Target: polymerase nucleotidyl transferase domain-containing protein, from bacteria

Target sequence: MKLSREEEIWLRAYCDELKKQLPGQIDRLSVFGSKARGKTHLESDLDILVIINSENASQKREARRIGYFLAADGKVIPSIIAYSRQEWDRRKSSGSSFRRAVERDEVRIL

Starting binder: MSERFSKEELILLARRALEAIERAADDEERGERQFFRAVALMERYGMHEVARRFRRELKAFLEEQ

Computed backbone of the complex, before any changes:
Amino acid sequence: MKLSREEEIWLRAYCDELKKQLPGQIDRLSVFGSKARGKTHLESDLDILVIINSENASQKREARRIGYFLAADGKVIPSIIAYSRQEWDRRKSSGSSFRRAVERDEVRIL
Amino acid sequence: MSERFSKEELILLARRALEAIERAADDEERGERQFFRAVALMERYGMHEVARRFRRELKAFLEEQ
């Protein structure tokens, strides 16, 4: 995994705020994609996966908004994908190529 | 590779992405991703003041939530 200093700072803050604002509701926080593989320009998106314990759609949106608020100063280009655990599990059952690519390269933060 | 967008196109893309975010439209998630990409490209094109203004608008909106 290869992140800029600004990306590391953002990721730490995001992890802390998720724990604070959504306690007990975050099943997984991972970096995936090119930055997880360490084969990227600094200007590539920072691809983030968040898996929520709840099936409540508003908590997925809140998880994304927490991250985007922290990124609003423009030093990081996050791309946050939030799933419920059920939605994530369904992608394993369906043989999703997206899920397989993520699992190959993801770096778990939580 | 060659640039995909003119400066005017980047401004339009960022504006429309921000509008999708503000209205919580069906394409809100796409708007979130496109907003940050458009602003990052503005920075690469030297459009620093325009990019800063867009970032300020998004931050103000998210704070009001």

All structures and effects described here come from computational prediction, not from measurement.

## L10V

The binder's L10, in helix 1, makes no steady contact with the target. Is the L10V variant worth pursuing for binding?

Yes, it is predicted to bind better, and it becomes the best design so far. V10 has no steady contact either, so the contacts do not explain the gain.

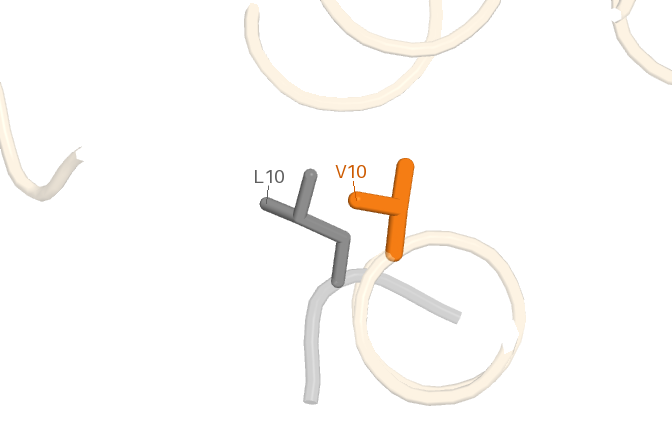
L10V, with no target residue close enough to draw; in these close-ups the old side chain is gray, the new one orange and target residues blue. Throughout, dashed lines are the polar contacts of just the one model drawn; a bond that most other predictions lack is treated as absent in the text.

## A24G+E28Y

The binder's A24, in a loop, only grazes the target's R61. Its E28, in helix 2, lies against R61 and forms salt bridges with the target's R61, R64 and R65. Is the predicted effect of A24G+E28Y on affinity enhancing, neutral or detrimental?

Strongly detrimental, and the variant has no reliable modelled pose. Tyrosine removes a negative charge facing an arginine cluster, while glycine may loosen the loop. Either could be responsible, since they change together.

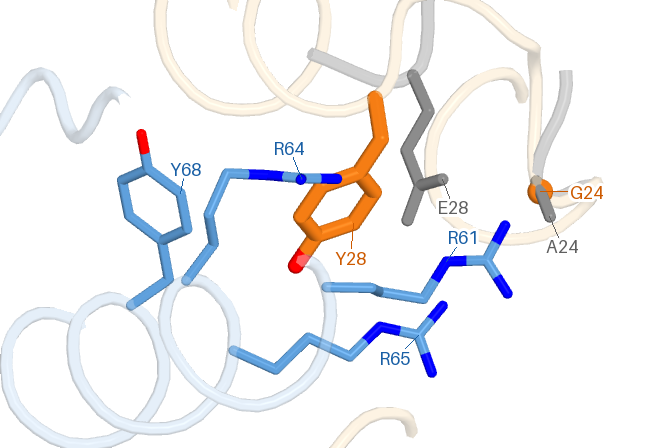
A24G+E28Y laid onto the earlier design's pose, with target R61, R64, R65 and Y68.

## K59I

In helix 3, the binder's K59 rests against the target's F69 and D73 and forms a salt bridge with D73. What happens to affinity when K59I is introduced?

Predicted affinity falls. I59 keeps only the contact with F69, and the binder shifts: its F36 trades the target's A71 and P78 for F69, and its L62 leaves Y68. Lysine probably suits this spot because it offers both a hydrocarbon stem for the ring and a positive tip for the aspartate.

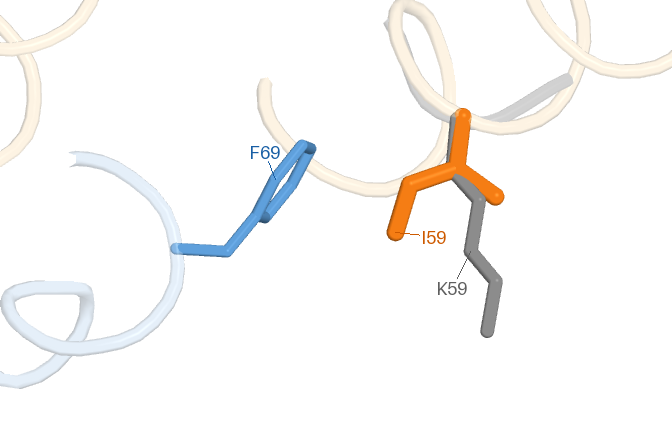
K59I beside target F69, with the old binder laid onto the new pose.

## R33A

The binder's R33, in helix 2, leans on the target's S79. Is R33A worth pursuing?

No, it is predicted to bind far worse. A33 merely brushes the target's Y68 and the pose moves, separating the binder's F36 from A71 and P78 and breaking its K59 salt bridge to D73. The long arginine may help seat helix 2, although its contact alone hardly accounts for so large a loss.

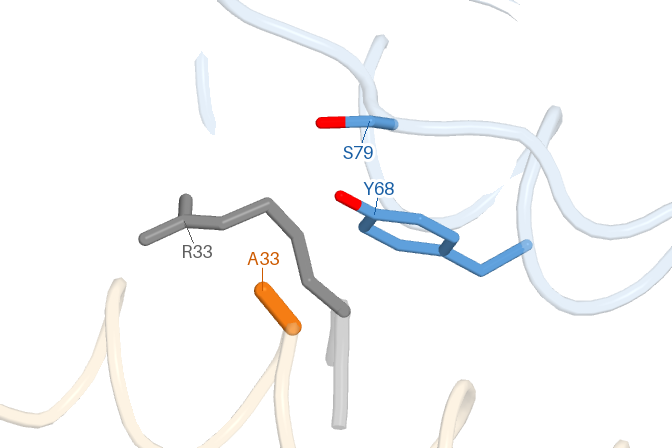
R33A with target Y68 and S79.

## F36A

The binder's F36, in helix 2, sits among the target's Y68, A71, I77 and P78. Should F36A be expected to enhance affinity, reduce it or leave it alone?

The prediction is a large reduction, with no dependable pose. A methyl group probably cannot fill the nonpolar hollow that the ring occupies.

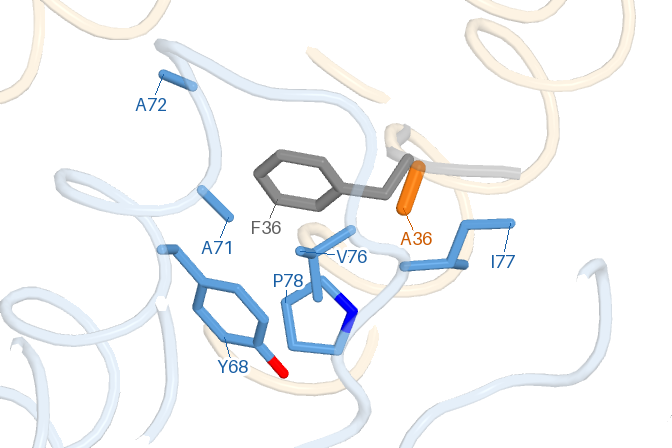
F36A laid onto the earlier design's pose, with target Y68, A71, A72, V76, I77 and P78.

## F36W

The same binder phenylalanine, nestled against the target's Y68, A71, I77 and P78, now becomes tryptophan. What does F36W do to affinity?

Predicted affinity rises, making L10V+F36W the best design so far. W36 touches the same residues, and its larger ring plausibly fills the hollow more fully. The binder's R55 also gains hydrogen bonds to the target backbone at A71 and K75. The gain comes despite the loss of links from binder R33 to target S79, binder R37 to target D45, and binder Q65 to target R65.

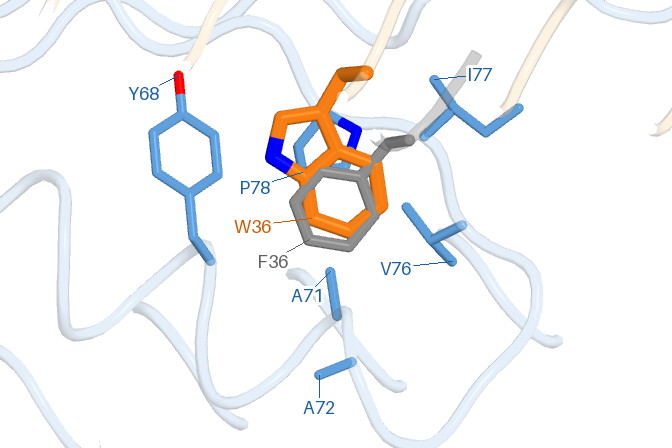
F36W with target Y68, A71, A72, V76, I77 and P78.

## L62R

In helix 3, the binder's L62 lies against the target's R65, Y68 and F69. Is L62R a promising variant for binding?

No, predicted binding is much worse, and the binder cannot be placed with confidence. The substitution likely spoils nonpolar packing against the aromatic rings while bringing a positive charge close to R65.

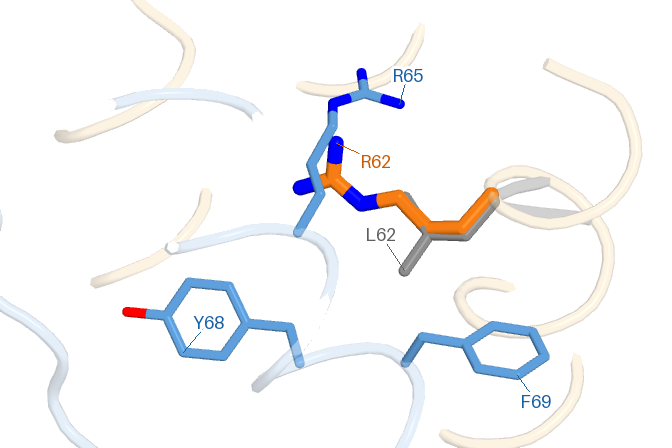
L62R laid onto the earlier design's pose, with target R65, Y68 and F69.

## V39I+F61L

The binder's V39, in helix 2, only just reaches the target's I77, and its F61, in helix 3, skims the target's R65. Is V39I+F61L enhancing, neutral or detrimental?

Enhancing, by prediction, and both substitutions join L10V and F36W in the best design so far. I39 packs against I77, while L61 has no steady target contact. The binder's L62 gains a backbone hydrogen bond with the target's R65, and its Q65 gains hydrogen bonds to the target's R61 and R65. Isoleucine's extra carbon may close a gap, or leucine may let the end of helix 3 settle, but this variant cannot separate the two.

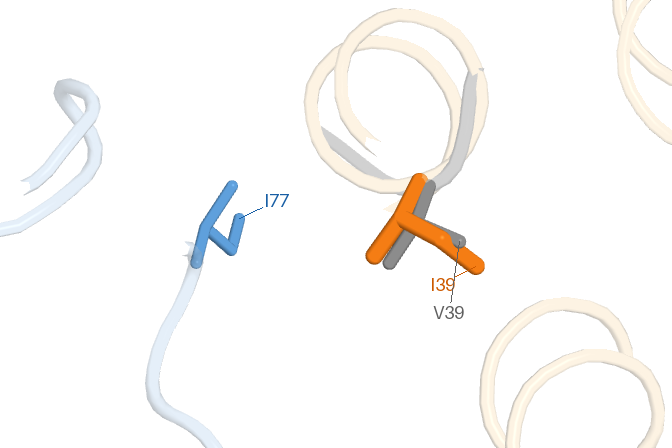
V39I with target I77.

## E32D

The binder's E32, in helix 2, forms a salt bridge with the target's R64 and rests on Y68. How does affinity respond to E32D?

It is predicted to fall. D32 keeps both interactions, but the binder's neighboring E29 loses its own salt bridge to R64. The shorter acid may hold that arginine where it is harder to share, so length seems to matter as well as charge.

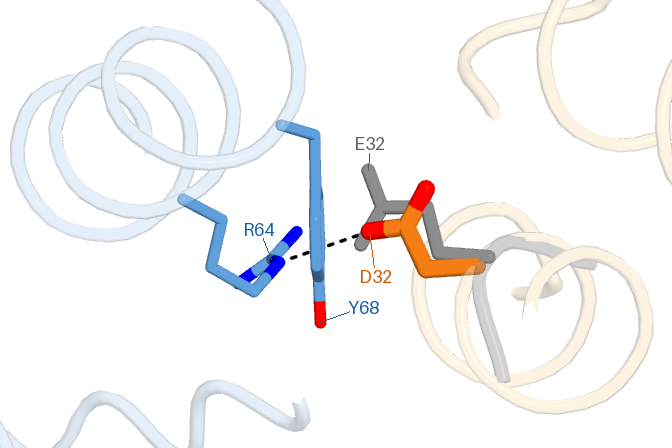
E32D with target R64 and Y68.

## E63A

Near the end of helix 3, the binder's E63 contacts the target's F69. Is E63A worth pursuing?

Not for binding, which is predicted to stay about the same, so E63 is kept. A63 has only a glancing contact with F69, suggesting that this peripheral packing contributes little.

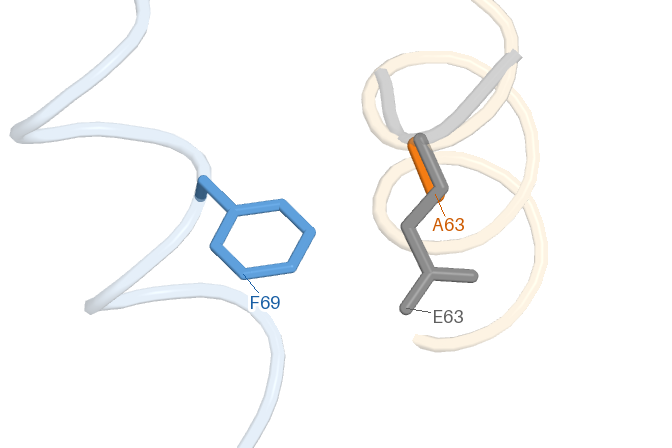
E63A with target F69.

## W36F

The binder's W36 contacts the target's Y68, A71, I77 and P78. With V39I+F61L now present, does W36F enhance affinity, harm it or make no difference?

It does great harm to predicted affinity. F36 touches the same residues, but the binder's I39 comes off I77, its R55 loses the hydrogen bond to K75, and its Q65 loses the one to the target's R65. Together with F36A and F36W, this suggests that a bulky ring here also positions the surrounding contacts.

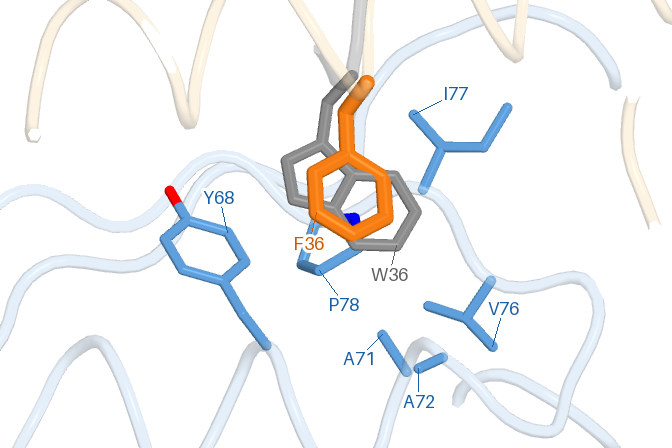
W36F with target Y68, A71, A72, V76, I77 and P78.

## E22Q+R56Q

Neither the binder's E22, in helix 1, nor its R56, in helix 3, touches the target steadily. What happens to affinity with E22Q+R56Q?

Predicted affinity holds about steady, and the pair is not carried forward. Q22 still has no steady contact. Q56 adds a hydrogen bond to the backbone of the target's A72, while the binder's A40 loses contact with I77. These changes may offset each other, or both may be minor.

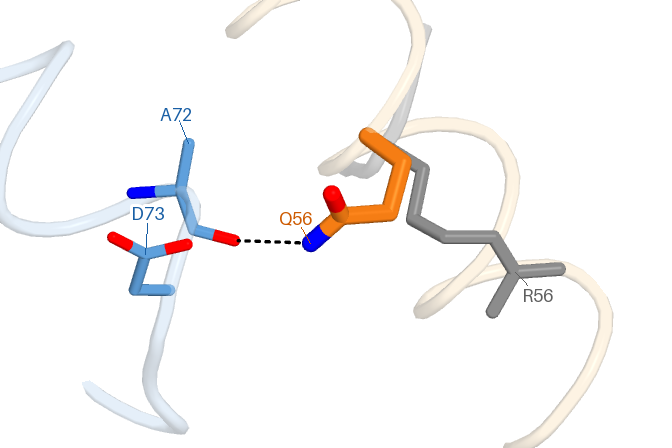
R56Q with target A72 and D73.

## E29R

The binder's E29, in helix 2, lies along the target's R64 and forms a salt bridge with it. Is the E29R variant worth taking further?

No, it is expected to bind far worse. R29 contacts the target's I81 instead of R64. Reversing the charge probably turns attraction into repulsion, and the new packing does not appear to compensate.

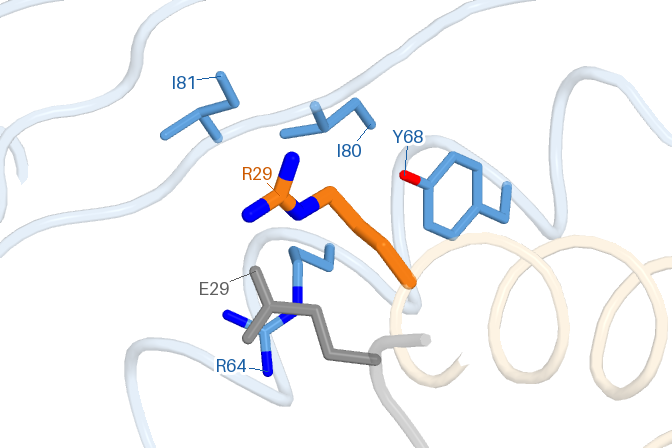
E29R with target R64, Y68, I80 and I81.

## E28K

In the best design so far, the binder's E28 packs against the target's R61 and pairs with its charge. Is E28K enhancing, neutral or detrimental?

It is predicted to be strongly detrimental, and no trustworthy pose emerges. Lysine is likely repelled by the target's arginines. The earlier A24G+E28Y result also fits a need for an acid here.

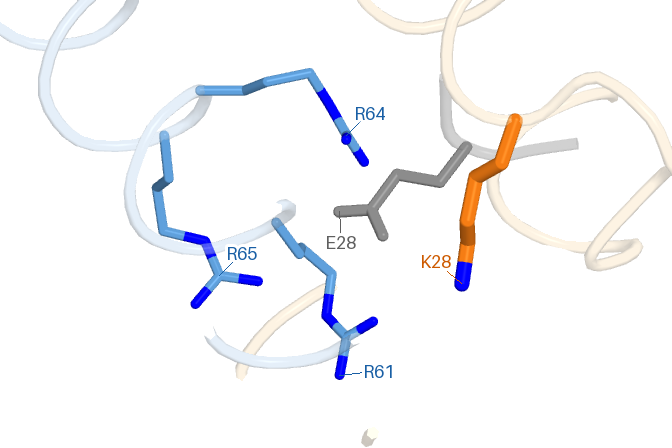
E28K with target R61, R64 and R65.

## A40G

The binder's A40, in helix 2, touches the target's I77. What becomes of affinity when A40G is introduced?

Computed affinity is essentially unchanged, and A40 stays. G40 hardly reaches I77, but the binder's W36 and I39 probably supply most of the useful packing there.

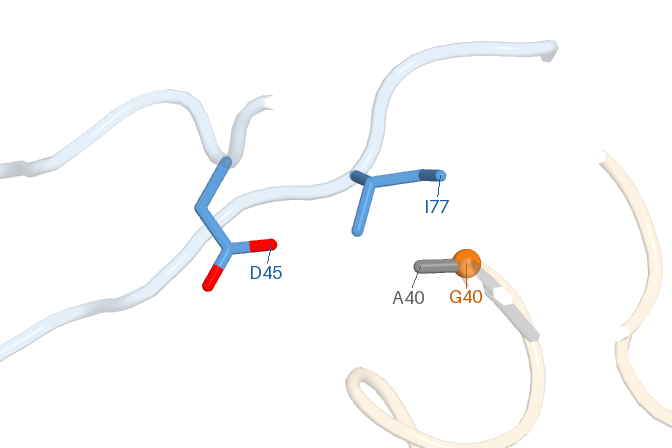
A40G with target D45 and I77.

## R37K

The binder's R37, in helix 2, has no steady target contact in the best design so far. Is R37K worth pursuing?

Not for binding, since the prediction is about the same, and R37 is retained. K37 makes no steady contact either, so exchanging one positive side chain for another probably disturbs little.

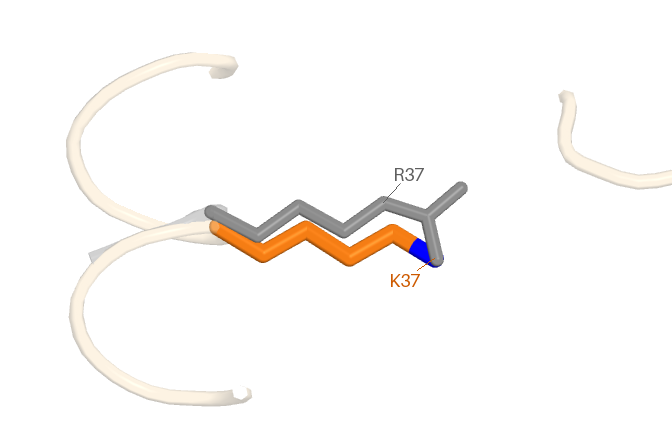
R37K, with no target residue close enough to draw.

## R55Y

From helix 3, the binder's R55 hydrogen-bonds to the target backbone at A71, G74, K75 and V76, and packs against A72 and K75. Does R55Y enhance affinity, reduce it or leave it as it is?

Predicted affinity drops sharply. Y55 keeps only the contact with A72, and the pose shifts, moving the binder's W36 off A71, I77 and P78 and onto F69 and A72. Arginine can donate hydrogen bonds to several backbone carbonyls at once, which tyrosine cannot, so it probably anchors the binder at this loop.

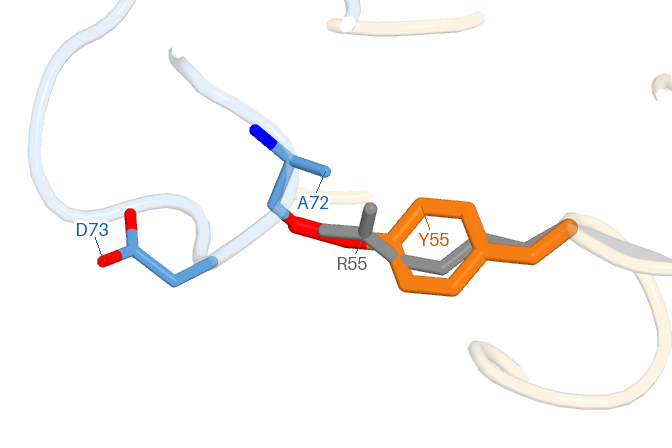
R55Y with target A72 and D73, the old binder laid onto the new pose.

## What this target wants

The best design overall is L10V+F36W+V39I+F61L. It has a confidently modelled interface and is predicted to bind far better than the starting binder.

Final binder: MSERFSKEEVILLARRALEAIERAADDEERGERQFWRAIALMERYGMHEVARRFRRELKALLEEQ

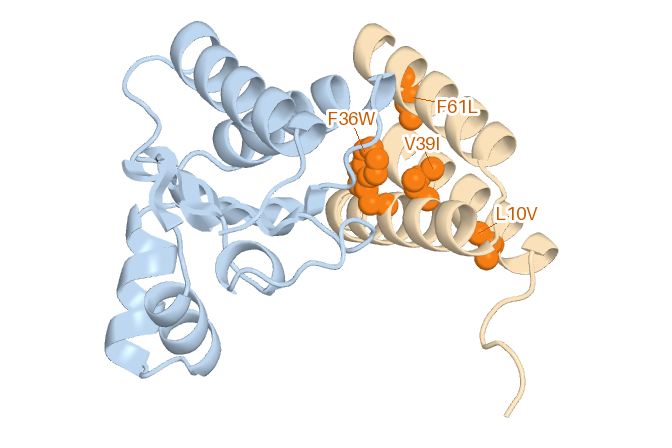
The final complex, with the target pale blue, the binder pale orange and the side chains that differ from the start as orange spheres.

The predictions favor a large aromatic at binder position 36, with tryptophan the best tried, in the hollow formed by the target's Y68, A71, I77 and P78. They also favor leucine over arginine at binder position 62, against Y68 and F69. V39I+F61L helps as a pair, and L10V helps for reasons the contacts do not reveal.

Around this nonpolar center, the predictions favor acids at binder positions 28, 29 and 32, facing the target's R61 and R64, with glutamate preferred to aspartate at 32. On the other side they favor arginine at 55 for the backbone of the target's A71 to V76 stretch, and lysine at 59 for F69 and D73. Arginine is also preferred to alanine at 33.

Binder positions 22, 37, 40, 56 and 63 tolerate the substitutions tried. The predictions argue against shrinking the ring at 36, putting positive charge at 28, 29 or 62, and giving up the long basic side chains at 33, 55 and 59.